Client: How does a small protein grip a helical surface that mixes greasy side chains with charged and polar ones? My target is a DUF6973 domain-containing protein from Massilia, possibly a single domain of it.

The target sequence: MPIQSALALFNQLTEQERAYLRSHPHHVPVIMRAREFAQSEARRLFSISGHNDHSDAFRHCLWSAQLARDIGITKARLYTTAHESSLRNPPKERAMDLHNNSIGLNIGASKQTNEALSRRCMAALKTGQLKTLQVK

The starting minibinder: MVRLRQDGDTLTYEDDDYSLRFDRRTGDLTFTSKEDGEETRYSADPYILRIDGDEDMFTFVPEDPDDVNVDAALDAFLRYLMYLLLR

The predicted pose of the binder on its target:
């Protein structure tokens, strides 16, 4: 991994995310592993075309579910809210992301495997529990 | 094996190849390569760490060497930690 990629990742964090990680540096590996799994599952389960907003909703759900399972729902809510705090995030997209994070946080409270969390987040998408900006 | 620990004011990361230590009281950041025993001290520039005698992956140079900002130094630790976890 080149240094520029690591710097870009850190620079993409919101100020509130950085503040959280300064107080909880031991959560960095857990948060990054959850990010990678959610991205990998989104790539596996959605085609590169036609599912981008659905893929994004699923990814937020699954990321949040892993965090709730692994660092507890209270801290996971703090961090996922911190992630959505960027002023560059339009208000409608922020509200959508916070909703999908909340669904994922509830799913993760049951302490299931990554594969089970992935299936439950997909079910939440298919049953309309997740919000998408809809291609409308 | 990867291990990340916090003991009071000291944060440590260790894997088979590297160790990284940060002291919250002083802002001191130490990097050691286990292959060569090299040790590198850090300051506030988050872009490239320099290791004596080799091309560095990060360098951390403060704007004011007499005024180390502990939060900026901790940010450098977090950046380097992210690099080690992503490599």
């Amino acid at each position: 991994m080149p240094i520029q990629s690591a710097l870009a990742l850190f620079n993409q964090l919101t100020e509130q995310e950085r503040a959280y990680l300064r107080s909880h540096p031991h959560h960095v590996p857990v948060i990054m592993r959850a990010r990678e799994f959610a991205q990998s599952e989104a790539r596996r389960l959605f085609s590169i075309s036609g599912h981008n907003d659905h893929s994004d909703a699923f990814r937020h759900c699954l990321w949040s579910a892993q965090l709730a399972r692994d660092i507890g729902i209270t801290k996971a809510r703090l961090y996922t809210t911190a992630h959505e705090s960027s002023l560059r995030n339009p208000p409608k997209e922020r509200a959508m992301d916070l909703h999908n994070n909340s669904i994922g946080l509830n799913i993760g409270a049951s302490k299931q495997t990554n594969e089970a969390l992935s299936r439950r987040c997909m079910a939440a998408l298919k049953t309309g529990q997740l919000k998408t900006l809809q291609v409308k | 094996m990867v291990r990340l620990r916090q003991d009071g004011d000291t944060l440590t990361y260790e894997d088979d190849d590297y160790s990284l230590r940060f002291d919250r009281r002083t802002g001191d950041l130490t990097f050691t390569s286990k292959e060569d025993g090299e040790e590198t001290r850090y300051s506030a520039d988050p872009y490239i760490l320099r290791i004596d005698g080799d091309e560095d992956m990060f360098t951390f140079v403060p704007e004011d060497p007499d005024d180390v900002n502990v939060d900026a130094a901790l940010d450098a630790f977090l950046r380097y930690l992210m690099y080690l976890l992503l490599r």

Consultant: It has to cover nonpolar surface without stranding polar groups. Every structure here is computed, and each outcome reflects how a prediction model rates that variant's interface, with nothing measured.

Client: What does L78I do?

Consultant: The modelled interface improves, making this the working design. On the binder's third helix, Ile78 keeps leucine's contacts with target Phe10 and Leu21 but leaves Arg22 and Pro25. Its branching may fit better, though the whole pose also shifts.

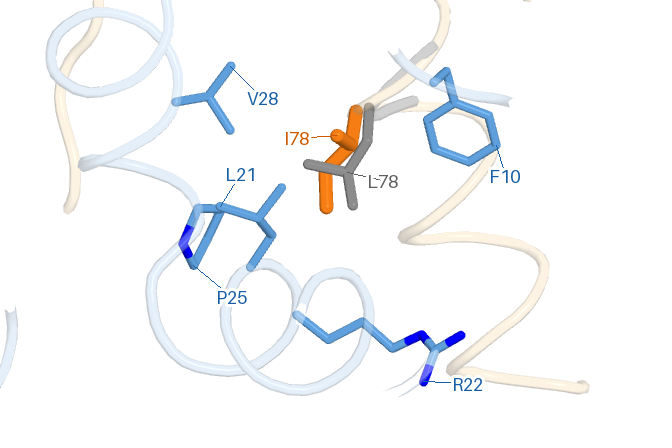
L78I near target Phe10, Leu21, Arg22 and Pro25, with the old side chain gray, the new one orange and target residues blue. These views use one predicted model apiece and draw its polar contacts as dashes; some don't hold up in repeat predictions, and the text doesn't count them.

Client: And D45W/D75Y/M82V?

Consultant: That ranks far lower, with no reliable pose. Binder Asp75 loses the charge that paired with target Arg22, and valine is shorter than the methionine that reached target Phe10 and Met32. Either could matter; loop position 45 had no steady contact.

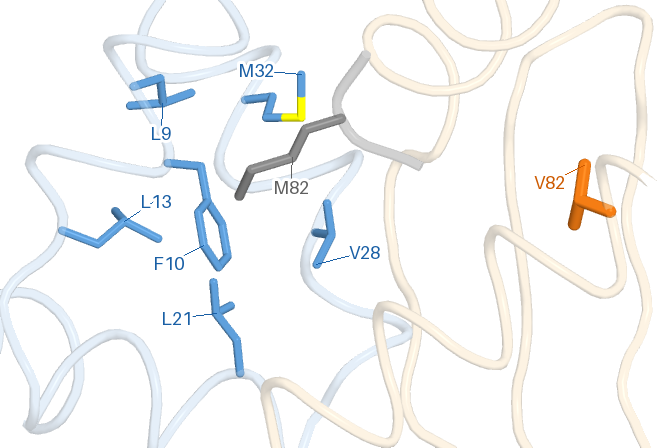
M82V overlaid on the earlier pose, near target Phe10 and Met32.

Client: L86V/R87I?

Consultant: Predicted affinity is lower, and the placement becomes uncertain. Binder Leu86 lay against target Ala6 and Met32, which valine may struggle to reach. The terminal Arg87 only grazed target Pro2.

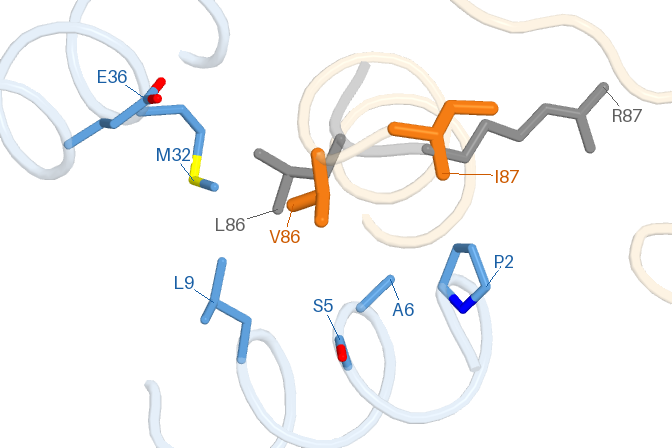
L86V/R87I near target Pro2, Ala6 and Met32.

Client: What about D71W/I78A?

Consultant: The modelled interface deteriorates sharply, leaving no dependable pose. Alanine probably leaves a hollow beside target Phe10 and Leu21, while tryptophan replaces an acid next to target Arg22. Their effects cannot be separated.

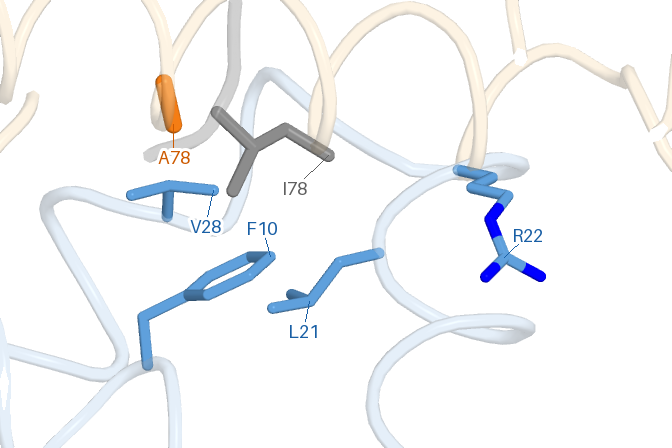
I78A overlaid on the earlier pose, near target Phe10 and Leu21.

Client: S43N/A44S?

Consultant: The ranking holds level, so the working design stays. Binder Ser43 only brushed target Arg33, and neither new side chain makes a lasting contact.

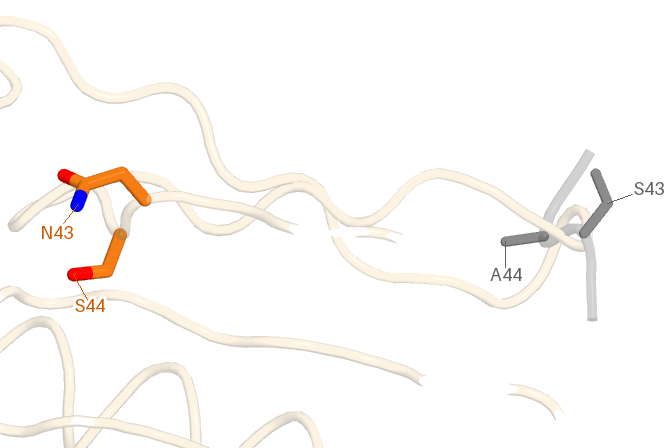
S43N/A44S, with the old binder overlaid on the new pose and no target residue close enough to draw.

Client: What happens with L4S/Y18W/R79K?

Consultant: This step is predicted to strengthen binding greatly, and all three edits carry forward. On the binder's third strand, Tyr18 touched target Pro25; Trp18 keeps that, covers Ser23 and hydrogen-bonds to its backbone. Binder Lys79 adds target Leu7 to arginine's Phe10 contact, while position 4 stays clear. Tryptophan's broad ring and donor nitrogen plausibly help, but the pose moves and no edit is isolated.

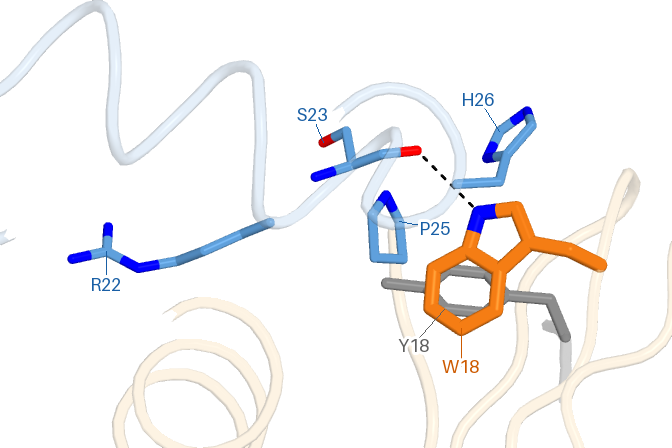
Y18W near target Ser23, Pro25 and His26.

Client: V2R/I48A?

Consultant: It ranks lower, even though binder Arg2 now rests on target Arg22 and hydrogen-bonds to Ser23. Position 48, in the binder's first helix, has no steady contact before or after, so the contacts leave the drop unexplained.

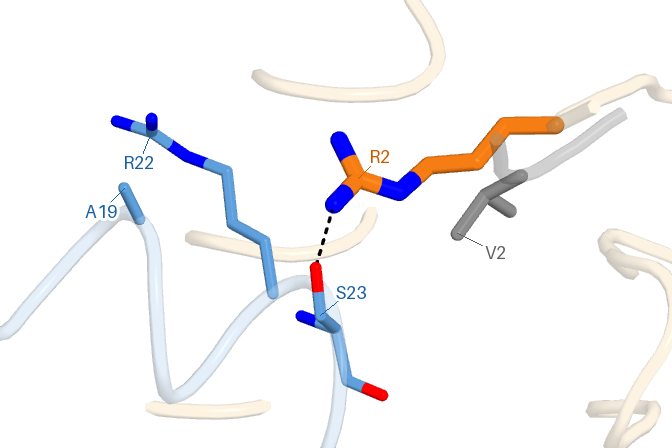
V2R near target Ala19, Arg22 and Ser23.

Client: T40E/D52L/M82L?

Consultant: The modelled interface deteriorates. Binder Leu82 trades methionine's contact with target Leu13 for Val28, and binder Leu52 gains target Leu7. Glu40, on a binder strand, makes no steady contact. Nothing there clearly accounts for the decline.

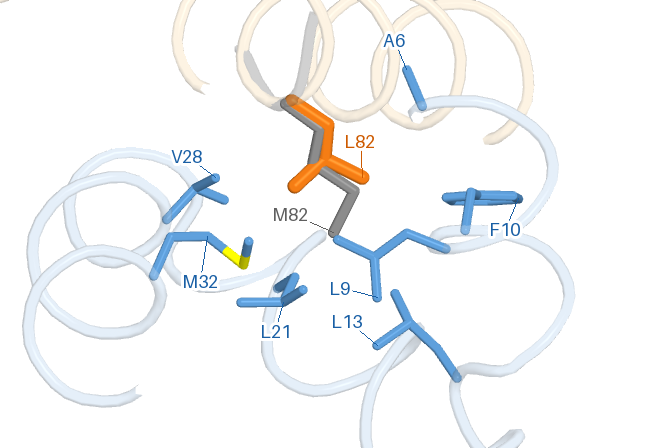
M82L near target Phe10, Leu13, Val28 and Met32.

Client: How about F31E/L74S?

Consultant: Predicted affinity is much lower. Binder Phe31, on the fourth strand, leaned on target His26, and glutamate loses that contact. Binder Ser74 still meets target Arg22, but binder Trp18 loses its hydrogen bond and its hold on target Pro25. These polar replacements may unsettle the neighboring packing.

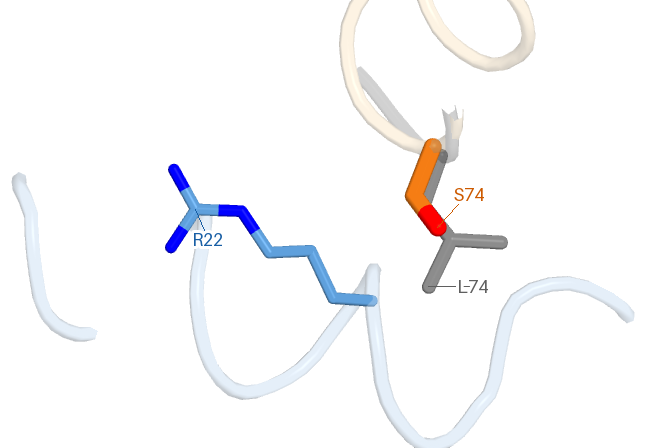
L74S beside target Arg22.

Client: W18P/M82I?

Consultant: That ranks far lower. Binder Pro18 gives up all of tryptophan's contacts, including the hydrogen bond to target Ser23, and proline suits strands poorly. Binder Ile82 also falls short of target Leu13 and Met32, so both edits are suspects.

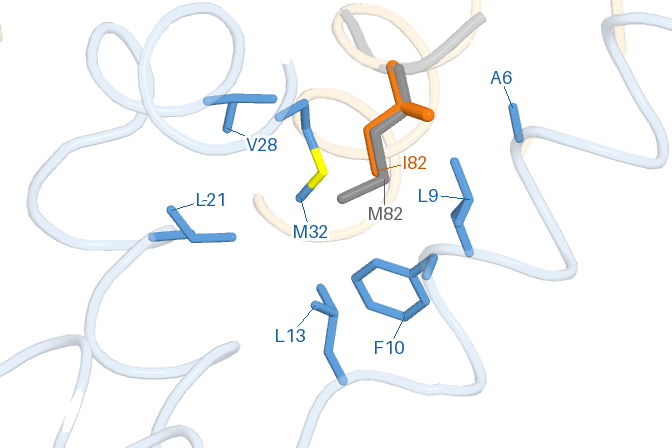
M82I near target Phe10, Leu13 and Met32.

Client: And F31V/M82L?

Consultant: The modelled interface improves, and this becomes the working design. Binder Val31 still touches target His26, while binder Leu82 holds target Ala6, Leu9, Phe10 and Met32, releasing Leu13. Elsewhere, binder Trp18 gains target His26, binder Leu20 meets target Pro25, and binder Glu35 pairs with target Lys75. The smaller valine may let the sheet settle. M82L appeared in a lower-ranked step too, so its own worth is unclear.

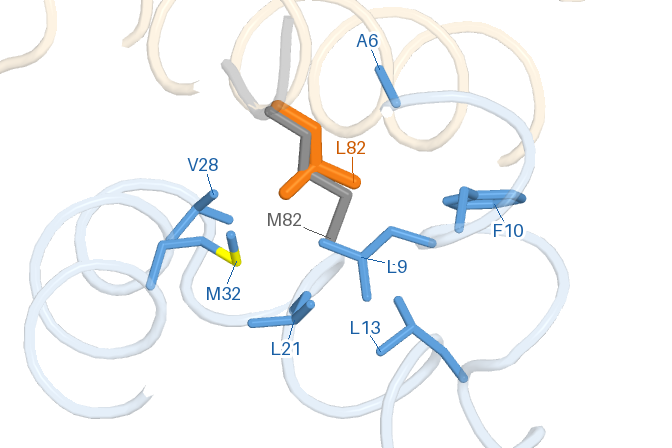
M82L near target Ala6, Leu9, Phe10 and Met32.

Client: D75L/L82Q?

Consultant: This is predicted to weaken binding severely, and no pose is trustworthy. Leucine cannot replace binder Asp75's salt bridge to target Arg22, and glutamine brings an amide to the greasy patch around target Phe10. Both look like chemical mismatches.

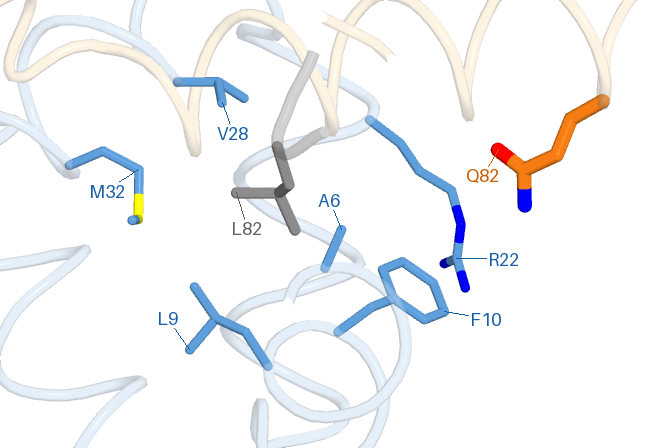
L82Q overlaid on the earlier pose, near target Leu9, Phe10 and Met32.

Client: L20A/I78V/K79A?

Consultant: Predicted affinity falls steeply, with the docking uncertain. Each edit trims a contacting binder side chain: Leu20 from target Pro25, Ile78 from target Phe10, Leu21, Arg22 and Val28, and Lys79 from target Leu7 and Phe10. Together they probably remove too much packing.

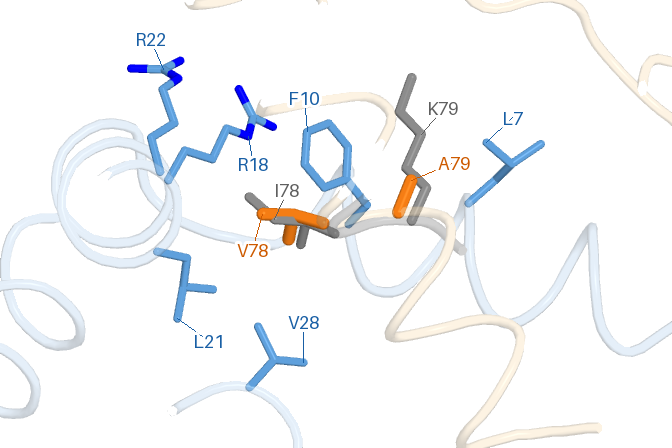
I78V/K79A near target Leu7, Phe10 and Leu21.

Client: Y42F/D52L?

Consultant: The modelled interface is essentially unchanged, and neither edit is kept. Binder Tyr42 skimmed target Pro29 and Arg33, and binder Asp52 skimmed target Ile3. Neither replacement forms a steady contact.

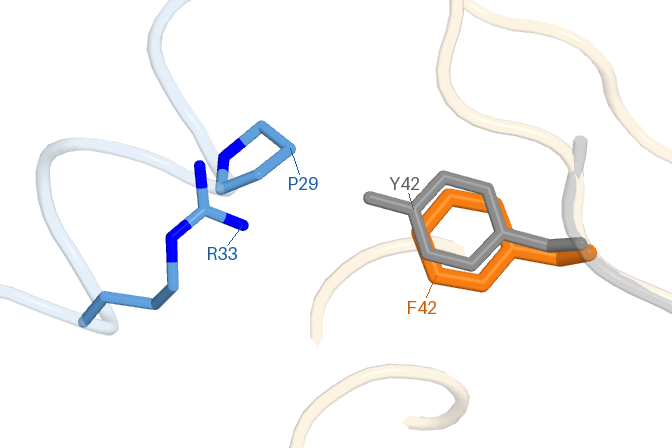
Y42F near target Pro29 and Arg33.

Client: I78G by itself?

Consultant: It ranks far lower, without a credible pose. This lone edit shows that binder position 78 matters to the prediction. Glycine offers nothing to target Phe10, Leu21 or Val28, and may also loosen the binder's helix.

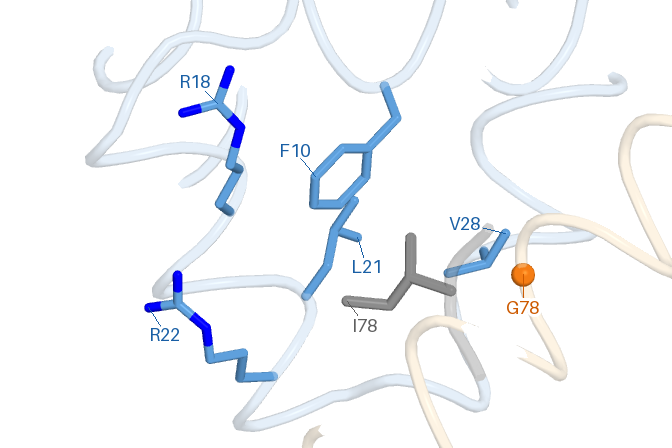
I78G overlaid on the earlier pose, near target Phe10, Leu21 and Val28.

Client: Q6R?

Consultant: Predicted affinity stays about the same, so the edit is left out. On the binder's first strand, neither glutamine nor arginine engages the target.

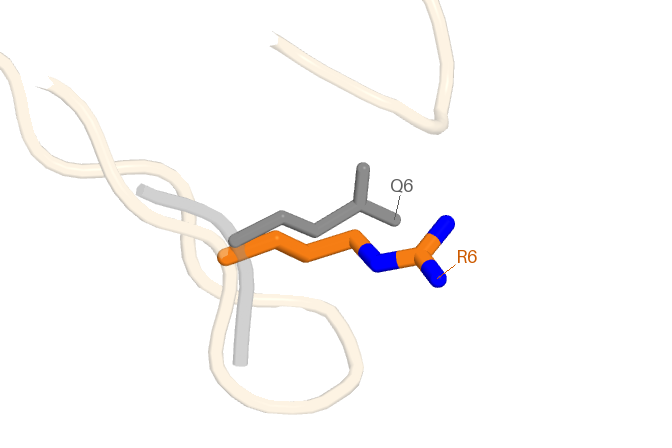
Q6R, with no target residue close enough to draw.

Client: V2R/D52L?

Consultant: The pair ranks higher and enters the working design. Binder Leu52 now reaches target Leu7, a nonpolar match, as binder Met57 and Lys79 leave it. Binder Arg2 has no steady contact, but binder Asp17 gains a salt bridge to target Lys75. Both edits appeared in lower-ranked steps, so the benefit seems to depend on context.

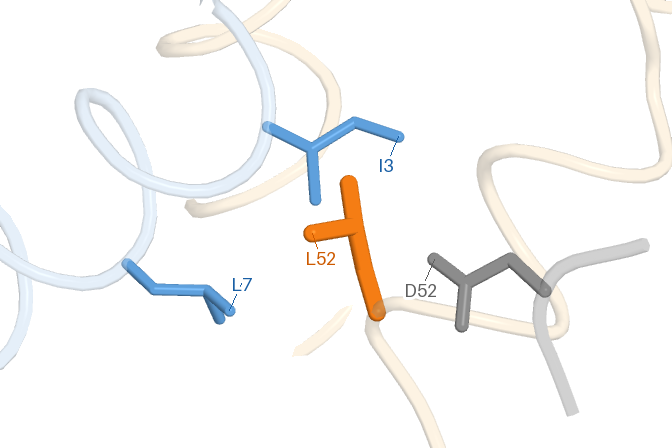
D52L near target Ile3 and Leu7, with the old binder overlaid on the new pose.

Client: Y83Q?

Consultant: The modelled interface deteriorates badly. Binder Gln83 still touches target Pro2 and Ile3, as tyrosine did. Presumably a flexible amide covers these nonpolar residues less well than an aromatic ring.

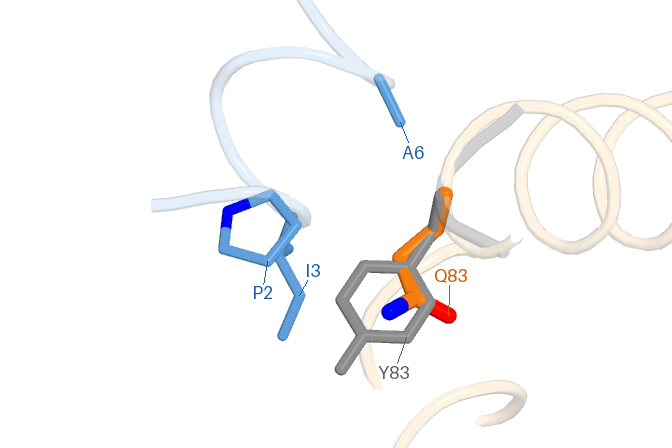
Y83Q near target Pro2, Ile3 and Ala6.

Client: Which design comes out best?

Consultant: The one from the V2R/D52L step, which ranks far above the start and has a confidently predicted interface. It carries V2R/L4S/Y18W/F31V/D52L/L78I/R79K/M82L.

Its sequence: MRRSRQDGDTLTYEDDDWSLRFDRRTGDLTVTSKEDGEETRYSADPYILRILGDEDMFTFVPEDPDDVNVDAALDAFIKYLLYLLLR

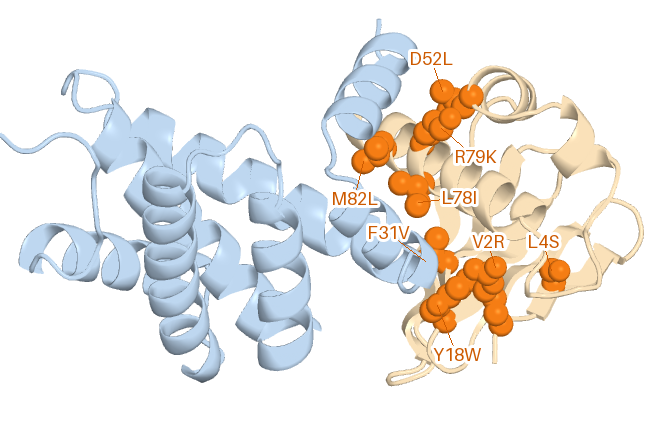
The final complex, with the target pale blue, the binder pale orange and side chains changed from the start as orange spheres.

Client: So what does this target want?

Consultant: The predictions favor a binder helix laying substantial nonpolar side chains across target Phe10, Leu21, Val28 and Met32: isoleucine at 78 and leucine at 82, flanked by leucines at 81, 85 and 86. They favor tyrosine at binder position 83 over target Pro2 and Ile3. Single edits support positions 78 and 83 most directly.

Combined edits suggest keeping binder Asp75 opposite target Arg22, tryptophan at 18 against target Ser23 and Pro25, and nonpolar side chains at 20, 31 and 74. Leucine at 52 can cover target Leu7, depending on its surroundings. The predictions disfavor shrinking position 78, putting amides at 82 or 83, removing the acid at 75, or placing proline at 18.